# Fitting a minibinder to a SnoaL-like protein

How can a small helical protein cover a patch of greasy side chains while satisfying the acidic and polar groups around it? That is the problem posed by this site on a SnoaL-like protein from Micromonosporaceae. Every structure and outcome here is a computational prediction, with no assay behind it.

Target sequence: MTDQNPLTTVPFQATAEQTRELLDWFDRYDAYARDLDTAAMADMGRFPLTVTTNDSRGECVTQQWDRDTFVQSMSMAATSAAISNLRHPAFLNADLAVVVTDSTVTTDGQTLHMRYADVMAKVAGEWRFTAMIQAGWGDLLNQ

Starting binder: MKKSALEIVKDLAKRQLPKAGEEFEKELDKIDDPRELSRFLAEEAKKNPSKRRAFFFLIRFVGQLLLD

Predicted complex (target, then binder):
Amino acid sequence: MTDQNPLTTVPFQATAEQTRELLDWFDRYDAYARDLDTAAMADMGRFPLTVTTNDSRGECVTQQWDRDTFVQSMSMAATSAAISNLRHPAFLNADLAVVVTDSTVTTDGQTLHMRYADVMAKVAGEWRFTAMIQAGWGDLLNQ
Amino acid sequence: MKKSALEIVKDLAKRQLPKAGEEFEKELDKIDDPRELSRFLAEEAKKNPSKRRAFFFLIRFVGQLLLD
């Protein structure tokens, strides 16, 4: 028979309302992205924003982006692609979460998948991106 | 049969950058390794900074194929 260790605590569990608030926040971000409103997208970030990625050689690349760098880099080209995002938040506490996004992109009858993560924090009561975790951007960023 | 993700990305690159020409397409067609494709697209982005957004879009998908 195993007793519970009295020094352990249950990890933080977000309520349904906390989870919905963050997912609704991402729905607003996605709407700005669809409208190509990169200024509005940038207003949802906290700068300097950390970008962590790797390159084709497996080397870690870490950068700090200011707002202008975000706007220049996150501008989307016009595309006929249909994009569907599914987000999986993991709250570390009420004001800090890691959100993994699974994207399905359909173009010309072909389907592509990508996965990335964001670190989200409440800053003065408002959710903000504080970091982006992207796979494989390093060859482009190491210029 | 169903195209691989690598083949789909190469098709997208050809459509997004049609002015890159026959040499771009010939070089692209030789590539069958995602690591090599990532490096090729990064070098092409240096040559064509006005197309940076298209290259950024493409490399997002190649990044999912890198093995390390």
């Amino acid at each position: 028979m195993t007793d519970q260790n009295p020094l352990t605590t249950v990890p933080f569990q977000a309520t349904a309302e906390q989870t919905r608030e963050l997912l609704d926040w991402f729905d607003r971000y996605d709407a700005y992205a669809r409208d190509l409103d990169t200024a509005a997208m940038a207003d949802m970030g906290r700068f300097p924003l950390t970008v962590t990625t790797n390159d084709s050689r497996g080397e870690c690349v870490t950068q700090q982006w200011d707002r202008d760098t975000f706007v220049q880099s996150m501008s989307m080209a016009a595309t006929s692609a249909a994009i569907s995002n599914l987000r999986h938040p993991a709250f570390l506490n009420a004001d800090l979460a890691v959100v993994v996004t699974d994207s399905t992109v359909t173009t010309d009858g072909q389907t592509l998948h990508m996965r990335y993560a964001d670190v989200m924090a409440k800053v003065a009561g408002e959710w903000r991106f504080t970091a982006m975790i992207q796979a494989g951007w390093g060859d482009l960023l190491n210029q | 049969m169903k195209k691989s993700a690598l083949e789909i990305v190469k098709d997208l690159a050809k459509r997004q950058l049609p002015k890159a020409g026959e040499e771009f397409e010939k070089e692209l067609d030789k590539i069958d390794d995602p690591r090599e494709l990532s490096r090729f697209l990064a070098e092409e982005a240096k040559k064509n900074p006005s197309k940076r957004r298209a290259f950024f879009f493409l490399i997002r998908f190649v990044g999912q194929l890198l093995l390390d």

Each design edits the running best, initially the starting binder, and is compared with it.

## Glutamine in place of Lys3, histidine in place of Leu12, arginine in place of Gln64

Do these edits damage binding?

Prediction: They do, severely.

Binder Lys3 only grazes the target, but Leu12 packs on target Thr107, and Gln64 lies against target Met114 while hydrogen-bonding to the Arg115 backbone. The edited binder has no reliable placement, so the cause cannot be traced.

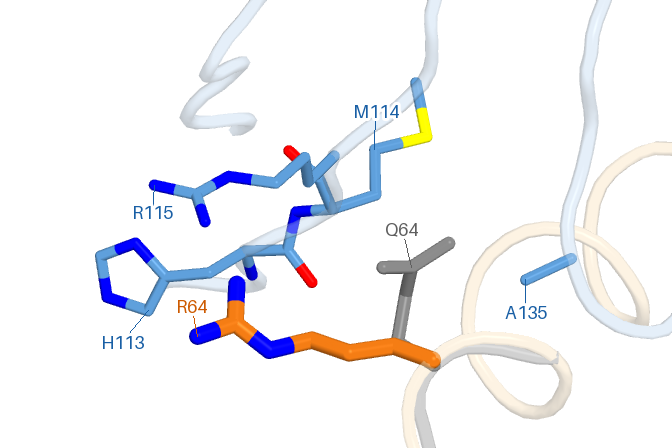
Arginine in place of Gln64 near target Met114 and Arg115, with old side chains gray, new ones orange and the target blue. The close-ups each come from a single predicted structure, whose polar contacts are dashed; the description keeps to bonds found in a majority of the models.

## Leucine in place of Phe56, alanine in place of Gly63

Is this pair likely to harm binding?

Prediction: No, it is likely neutral.

In the binder's fourth helix, leucine keeps the ring's contacts with target Ser73, Trp137 and Leu140, losing Leu141 but gaining a backbone hydrogen bond to Trp137. Alanine's methyl meets target Ala135. Gains and losses may cancel, and neither edit is kept.

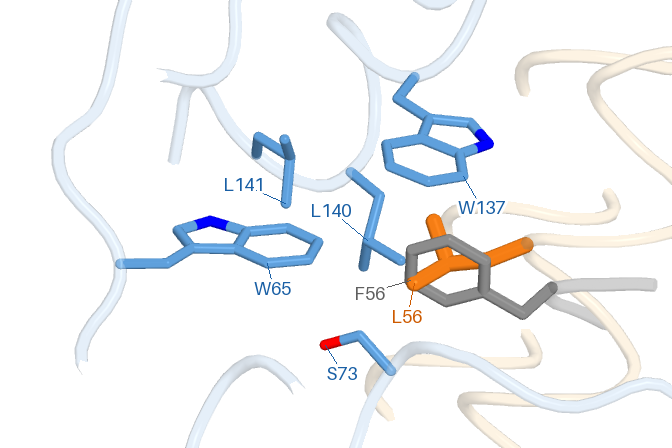
Leucine in place of Phe56 beside target Ser73, Trp137, Leu140 and Leu141.

## Lysine in place of Arg53, isoleucine in place of Phe56

Does this design improve binding?

Prediction: Yes, and it becomes the running best.

Lysine keeps arginine's positive charge and its packing on target Ser75. Isoleucine, still hydrophobic, retains target Ser73, Trp137 and Leu140 but gives up Leu141. Such similar contacts do not explain the gain.

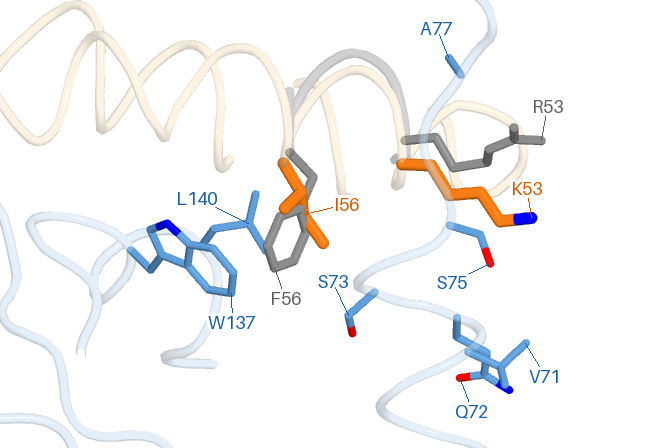
Lysine in place of Arg53 and isoleucine in place of Phe56, near target Ser73, Ser75 and Trp137.

## Tyrosine in place of Arg39, methionine in place of Gly63

Is binding enhanced by these edits?

Prediction: No, it is diminished.

Arg39, in the binder's third helix, hydrogen-bonds to target Ser56, which tyrosine only brushes. Methionine fills space against target Ser56 and Gly136, and the binder shifts. The lost bond or the added bulk could be responsible.

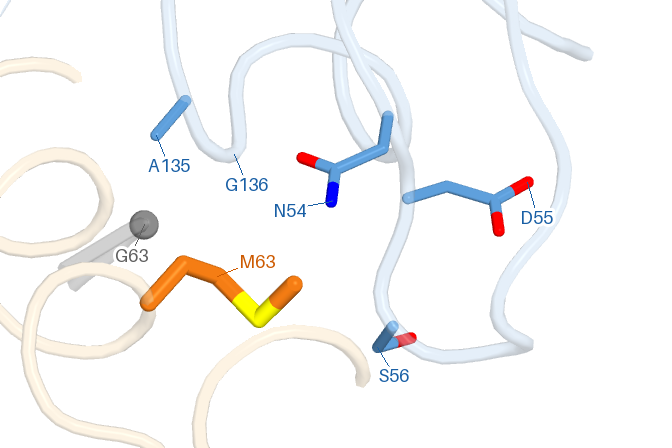
Methionine in place of Gly63 near target Ser56 and Gly136.

## Tyrosine in place of Ile56, tryptophan in place of Phe61

Will these larger rings engage the target more strongly?

Prediction: No, much less strongly.

Tyrosine keeps target Leu140 and reaches Met76, but leaves Ser73 and Trp137. Tryptophan adds target His113 to phenylalanine's partners, Val105, Leu112 and Met114. Either ring may fit poorly despite its extra surface.

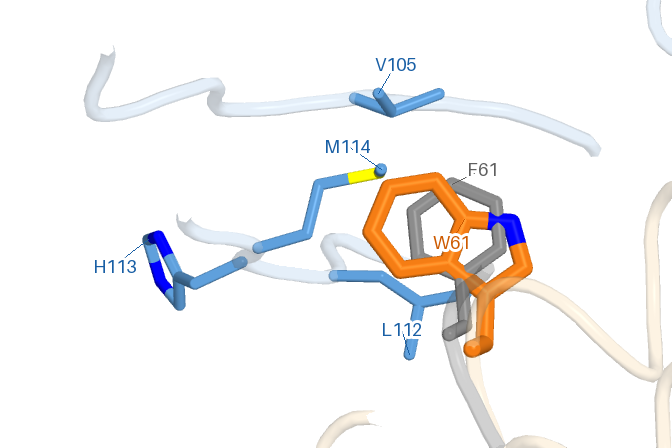
Tryptophan in place of Phe61 beside target Val105, Leu112, His113 and Met114.

## Glutamate in place of Lys2, phenylalanine in place of Arg60, aspartate in place of Leu67

Can this design out-bind the running best?

Prediction: No, it falls short.

Binder position 2 has no lasting target contact either way. Arg60 lies along target Met114 and Trp137, whereas phenylalanine trades Met114 for Ala77. Aspartate loses the tail leucine's contact with target Gly58, and the binder moves.

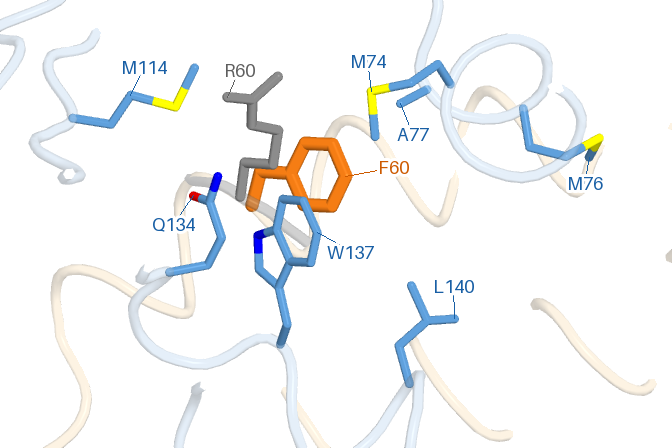
Phenylalanine in place of Arg60 near target Ala77, Met114 and Trp137.

## Proline in place of Arg60, aspartate in place of Leu67

Does this pair damage binding?

Prediction: It does; binding suffers.

Proline still touches target Met114 and Trp137, but tends to strain helices. Aspartate again loses target Gly58, and the binder again shifts. The shared aspartate could account for both setbacks, though it is never tested alone.

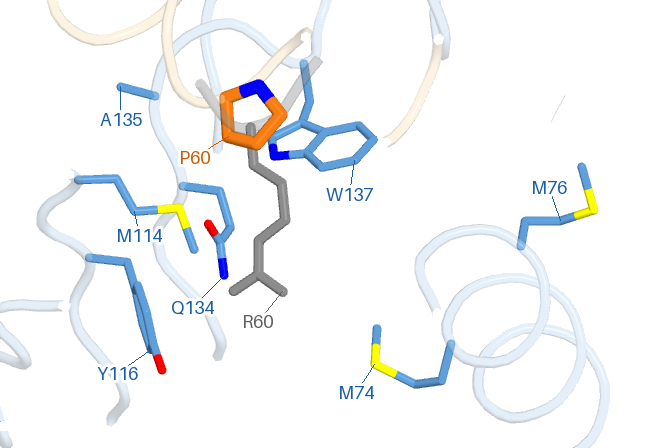
Proline in place of Arg60 near target Met114 and Trp137.

## Histidine in place of Ser38, tryptophan in place of Gly63

Are these edits likely to harm binding?

Prediction: Yes, greatly.

Binder Ser38 hydrogen-bonds to target Asp139, and Gly63 sits just off target Ala135 and Gly136. With rings at both positions, no dependable complex emerges, perhaps because of crowding.

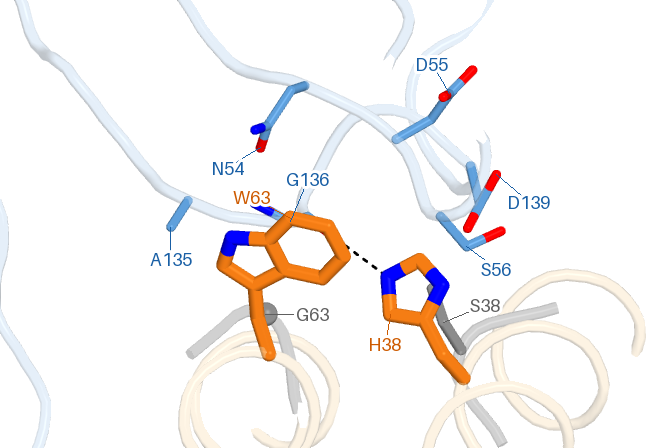
Histidine in place of Ser38 and tryptophan in place of Gly63, near target Ala135, Gly136 and Asp139.

## Valine in place of Ile8, threonine in place of Ser38

Does this design improve binding?

Prediction: No, it is a large regression.

The binder's position becomes uncertain. Valine may shorten Ile8's reach from the first helix to target Gln110 and Leu112. Threonine keeps a hydroxyl, but its methyl may hinder the approach to target Asp139.

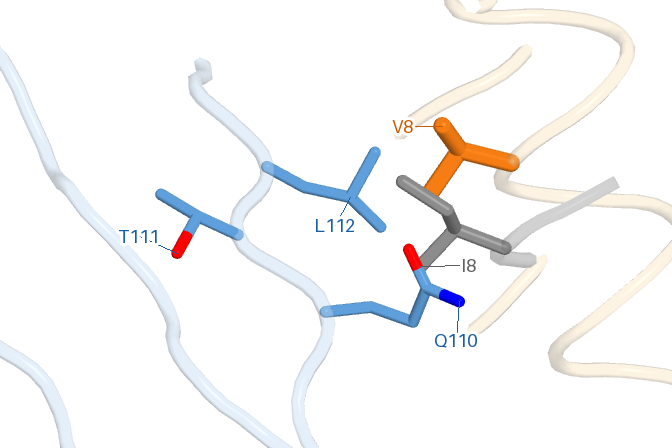
Valine in place of Ile8 near target Gln110 and Leu112.

## Isoleucine in place of Val9, serine in place of Arg35, phenylalanine in place of Ile56

Is binding enhanced by this trio?

Prediction: Yes, and all three edits join the running best.

Isoleucine keeps valine's contact with target Leu112. Serine hydrogen-bonds to the backbone of target Ser56, where arginine merely packed. The restored phenylalanine adds target Met76 to Ser73, Trp137 and Leu140. Any of these could contribute.

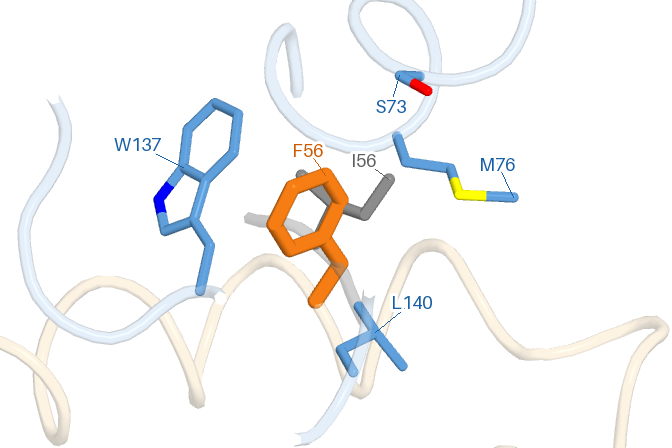
Phenylalanine in place of Ile56 beside target Ser73, Met76, Trp137 and Leu140.

## Lysine in place of Gln16, valine in place of Phe61

Will this pair engage the target more strongly?

Prediction: No, far less strongly.

Gln16 hydrogen-bonds to target Thr107 and Asp108; lysine keeps the first bond and makes the second a salt bridge. Valine, however, reaches only target Leu112, abandoning Val105, His113 and Met114. Lost hydrophobic cover probably outweighs the charge pair.

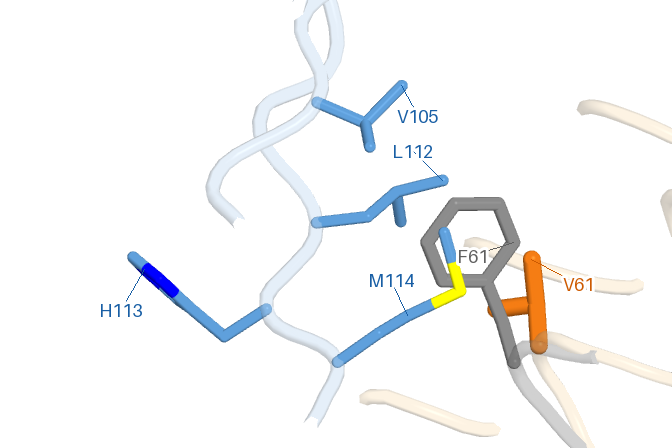
Valine in place of Phe61 near target Val105, Leu112, His113 and Met114.

## Glutamate in place of Ile9, glycine in place of Lys46

Can this design out-bind the running best?

Prediction: No, it falls far short.

Glutamate hardly meets target Leu112, a greasy neighbour better suited to isoleucine. Binder position 46 only skims target Gln143 before and after, though glycine could loosen the third helix.

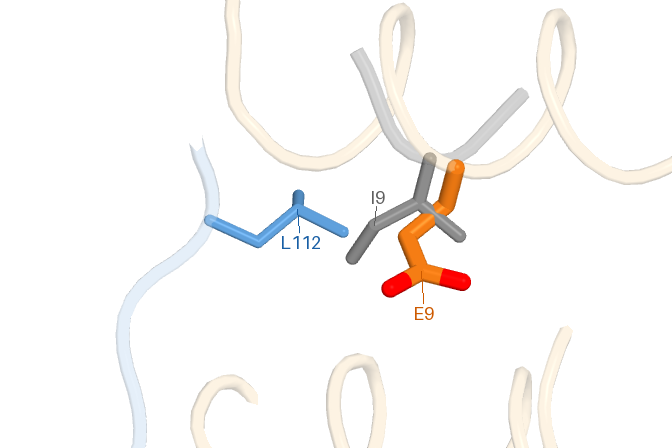
Glutamate in place of Ile9 near target Leu112.

## Threonine in place of Arg15, proline in place of Ser38

Do these edits damage binding?

Prediction: They do, badly.

Arg15 hydrogen-bonds to the backbone of target Asp108, which the shorter threonine scarcely reaches. Proline packs on target Ser56 and Asp139 but cannot donate serine's hydrogen bond. Both polar losses may matter.

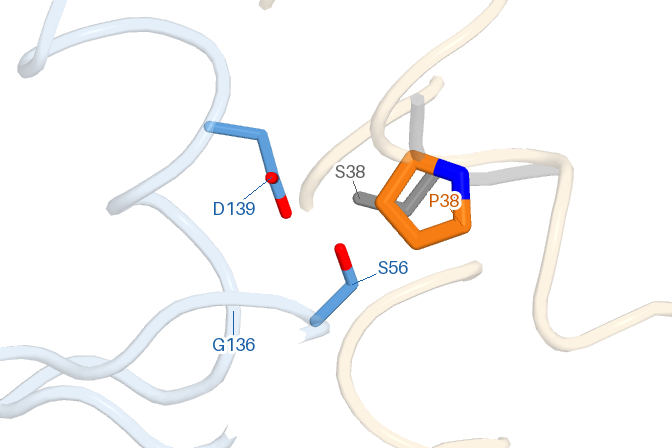
Proline in place of Ser38 near target Ser56 and Asp139.

## Glutamate in place of Phe61, phenylalanine in place of Leu66

Is this pair likely to harm binding?

Prediction: Yes, very much so.

Glutamate loses target Val105 and His113 and sets a charge against Leu112 and Met114, probably a costly mismatch. In the binder's tail, phenylalanine adds target Asp55 and Gly136 to leucine's Ser56 contact, without rescuing the design.

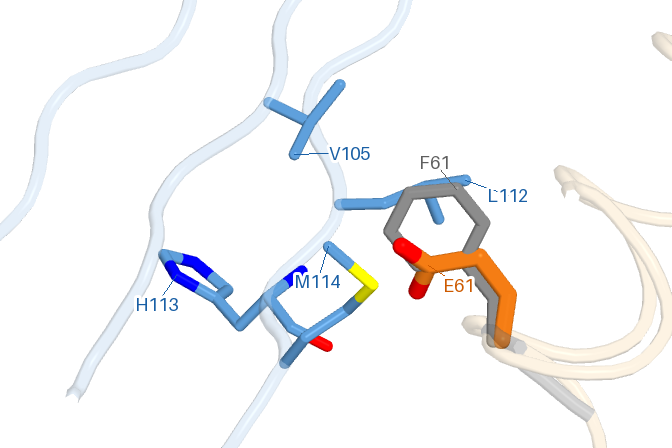
Glutamate in place of Phe61 near target Val105, Leu112, His113 and Met114.

## Leucine in place of Gln16, valine in place of Ile59

Does this design improve binding?

Prediction: Yes, and it becomes the running best.

Leucine surrenders glutamine's hydrogen bonds to target Thr107 and Asp108. Valine keeps target Leu140 and also meets Trp137, while binder Arg52 gains a hydrogen bond to target Ser73. The smaller side chain may let the fourth helix settle better, though its effect is not isolated.

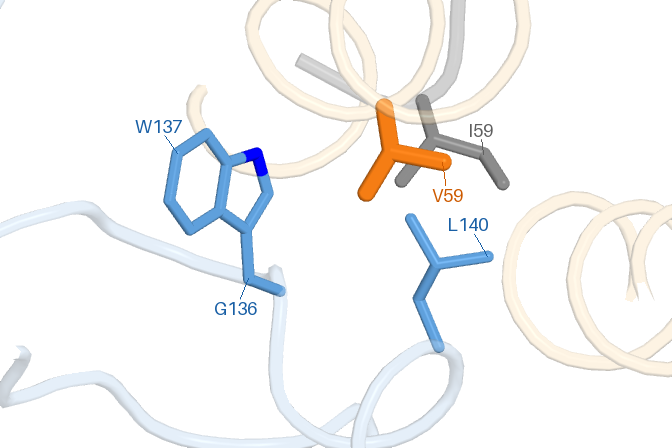
Valine in place of Ile59 beside target Trp137 and Leu140.

## Tyrosine in place of Arg60, leucine in place of Phe61

Is binding enhanced by these edits?

Prediction: No, it is sharply diminished.

Tyrosine preserves arginine's packing on target Met114, Tyr116 and Trp137 but loses its hydrogen bond to Gln134. Leucine keeps target Leu112 and Met114 while missing Val105 and His113, suggesting that greasiness alone is insufficient here.

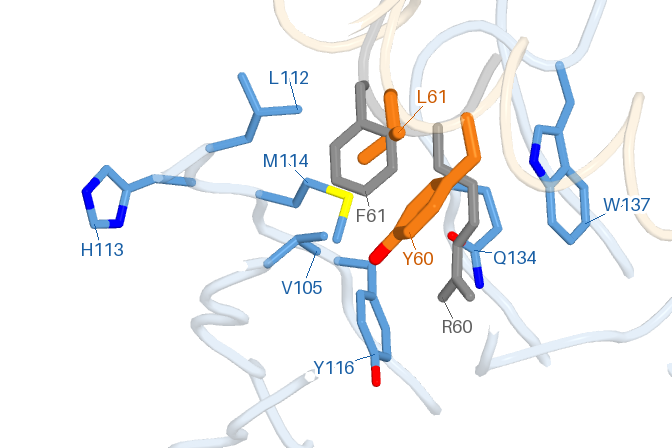
Tyrosine in place of Arg60 and leucine in place of Phe61, near target Val105, Met114, Gln134 and Trp137.

## What this target wants

The best design carries Ile9, Leu16, Ser35, Lys53 and Val59, with Phe56 restored. It is predicted to bind far better than the start, with a confidently modelled interface.

Final binder: MKKSALEIIKDLAKRLLPKAGEEFEKELDKIDDPSELSRFLAEEAKKNPSKRKAFFFLVRFVGQLLLD

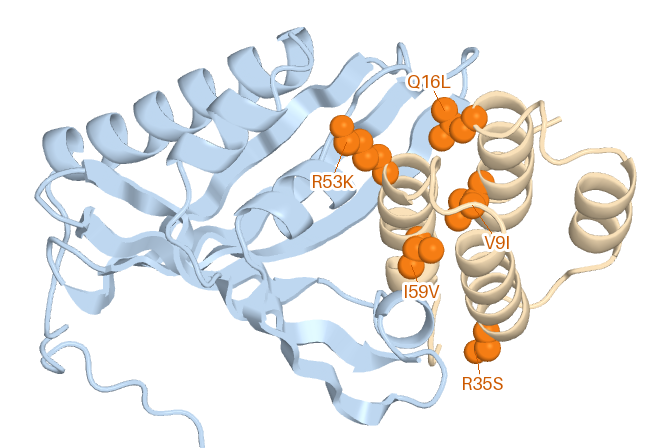
The final complex, with the target pale blue, the binder pale orange and side chains that differ from the start as orange spheres.

The predictions favor a hydrophobic core on the binder's fourth helix. Phe61 covers target Val105, Leu112 and Met114, and every design replacing it fares far worse. Position 56 accepts phenylalanine, leucine or isoleucine against target Trp137 and Leu140, with compact Val59 alongside. From the first helix, Ile8 and Ile9 cover target Leu112.

Around that core, the predictions favor well-placed polar groups: binder Arg15 at target Asp108, Ser38 at Asp139, Arg39 at Ser56, Arg60 at Gln134, and Gln64 at the Arg115 backbone.

Since edits always come in groups, the cautions are inferences: avoid acidic side chains at binder positions 9, 61 and 67, bulk at 63, proline in the contacting helices, and even a modest change to Ser38.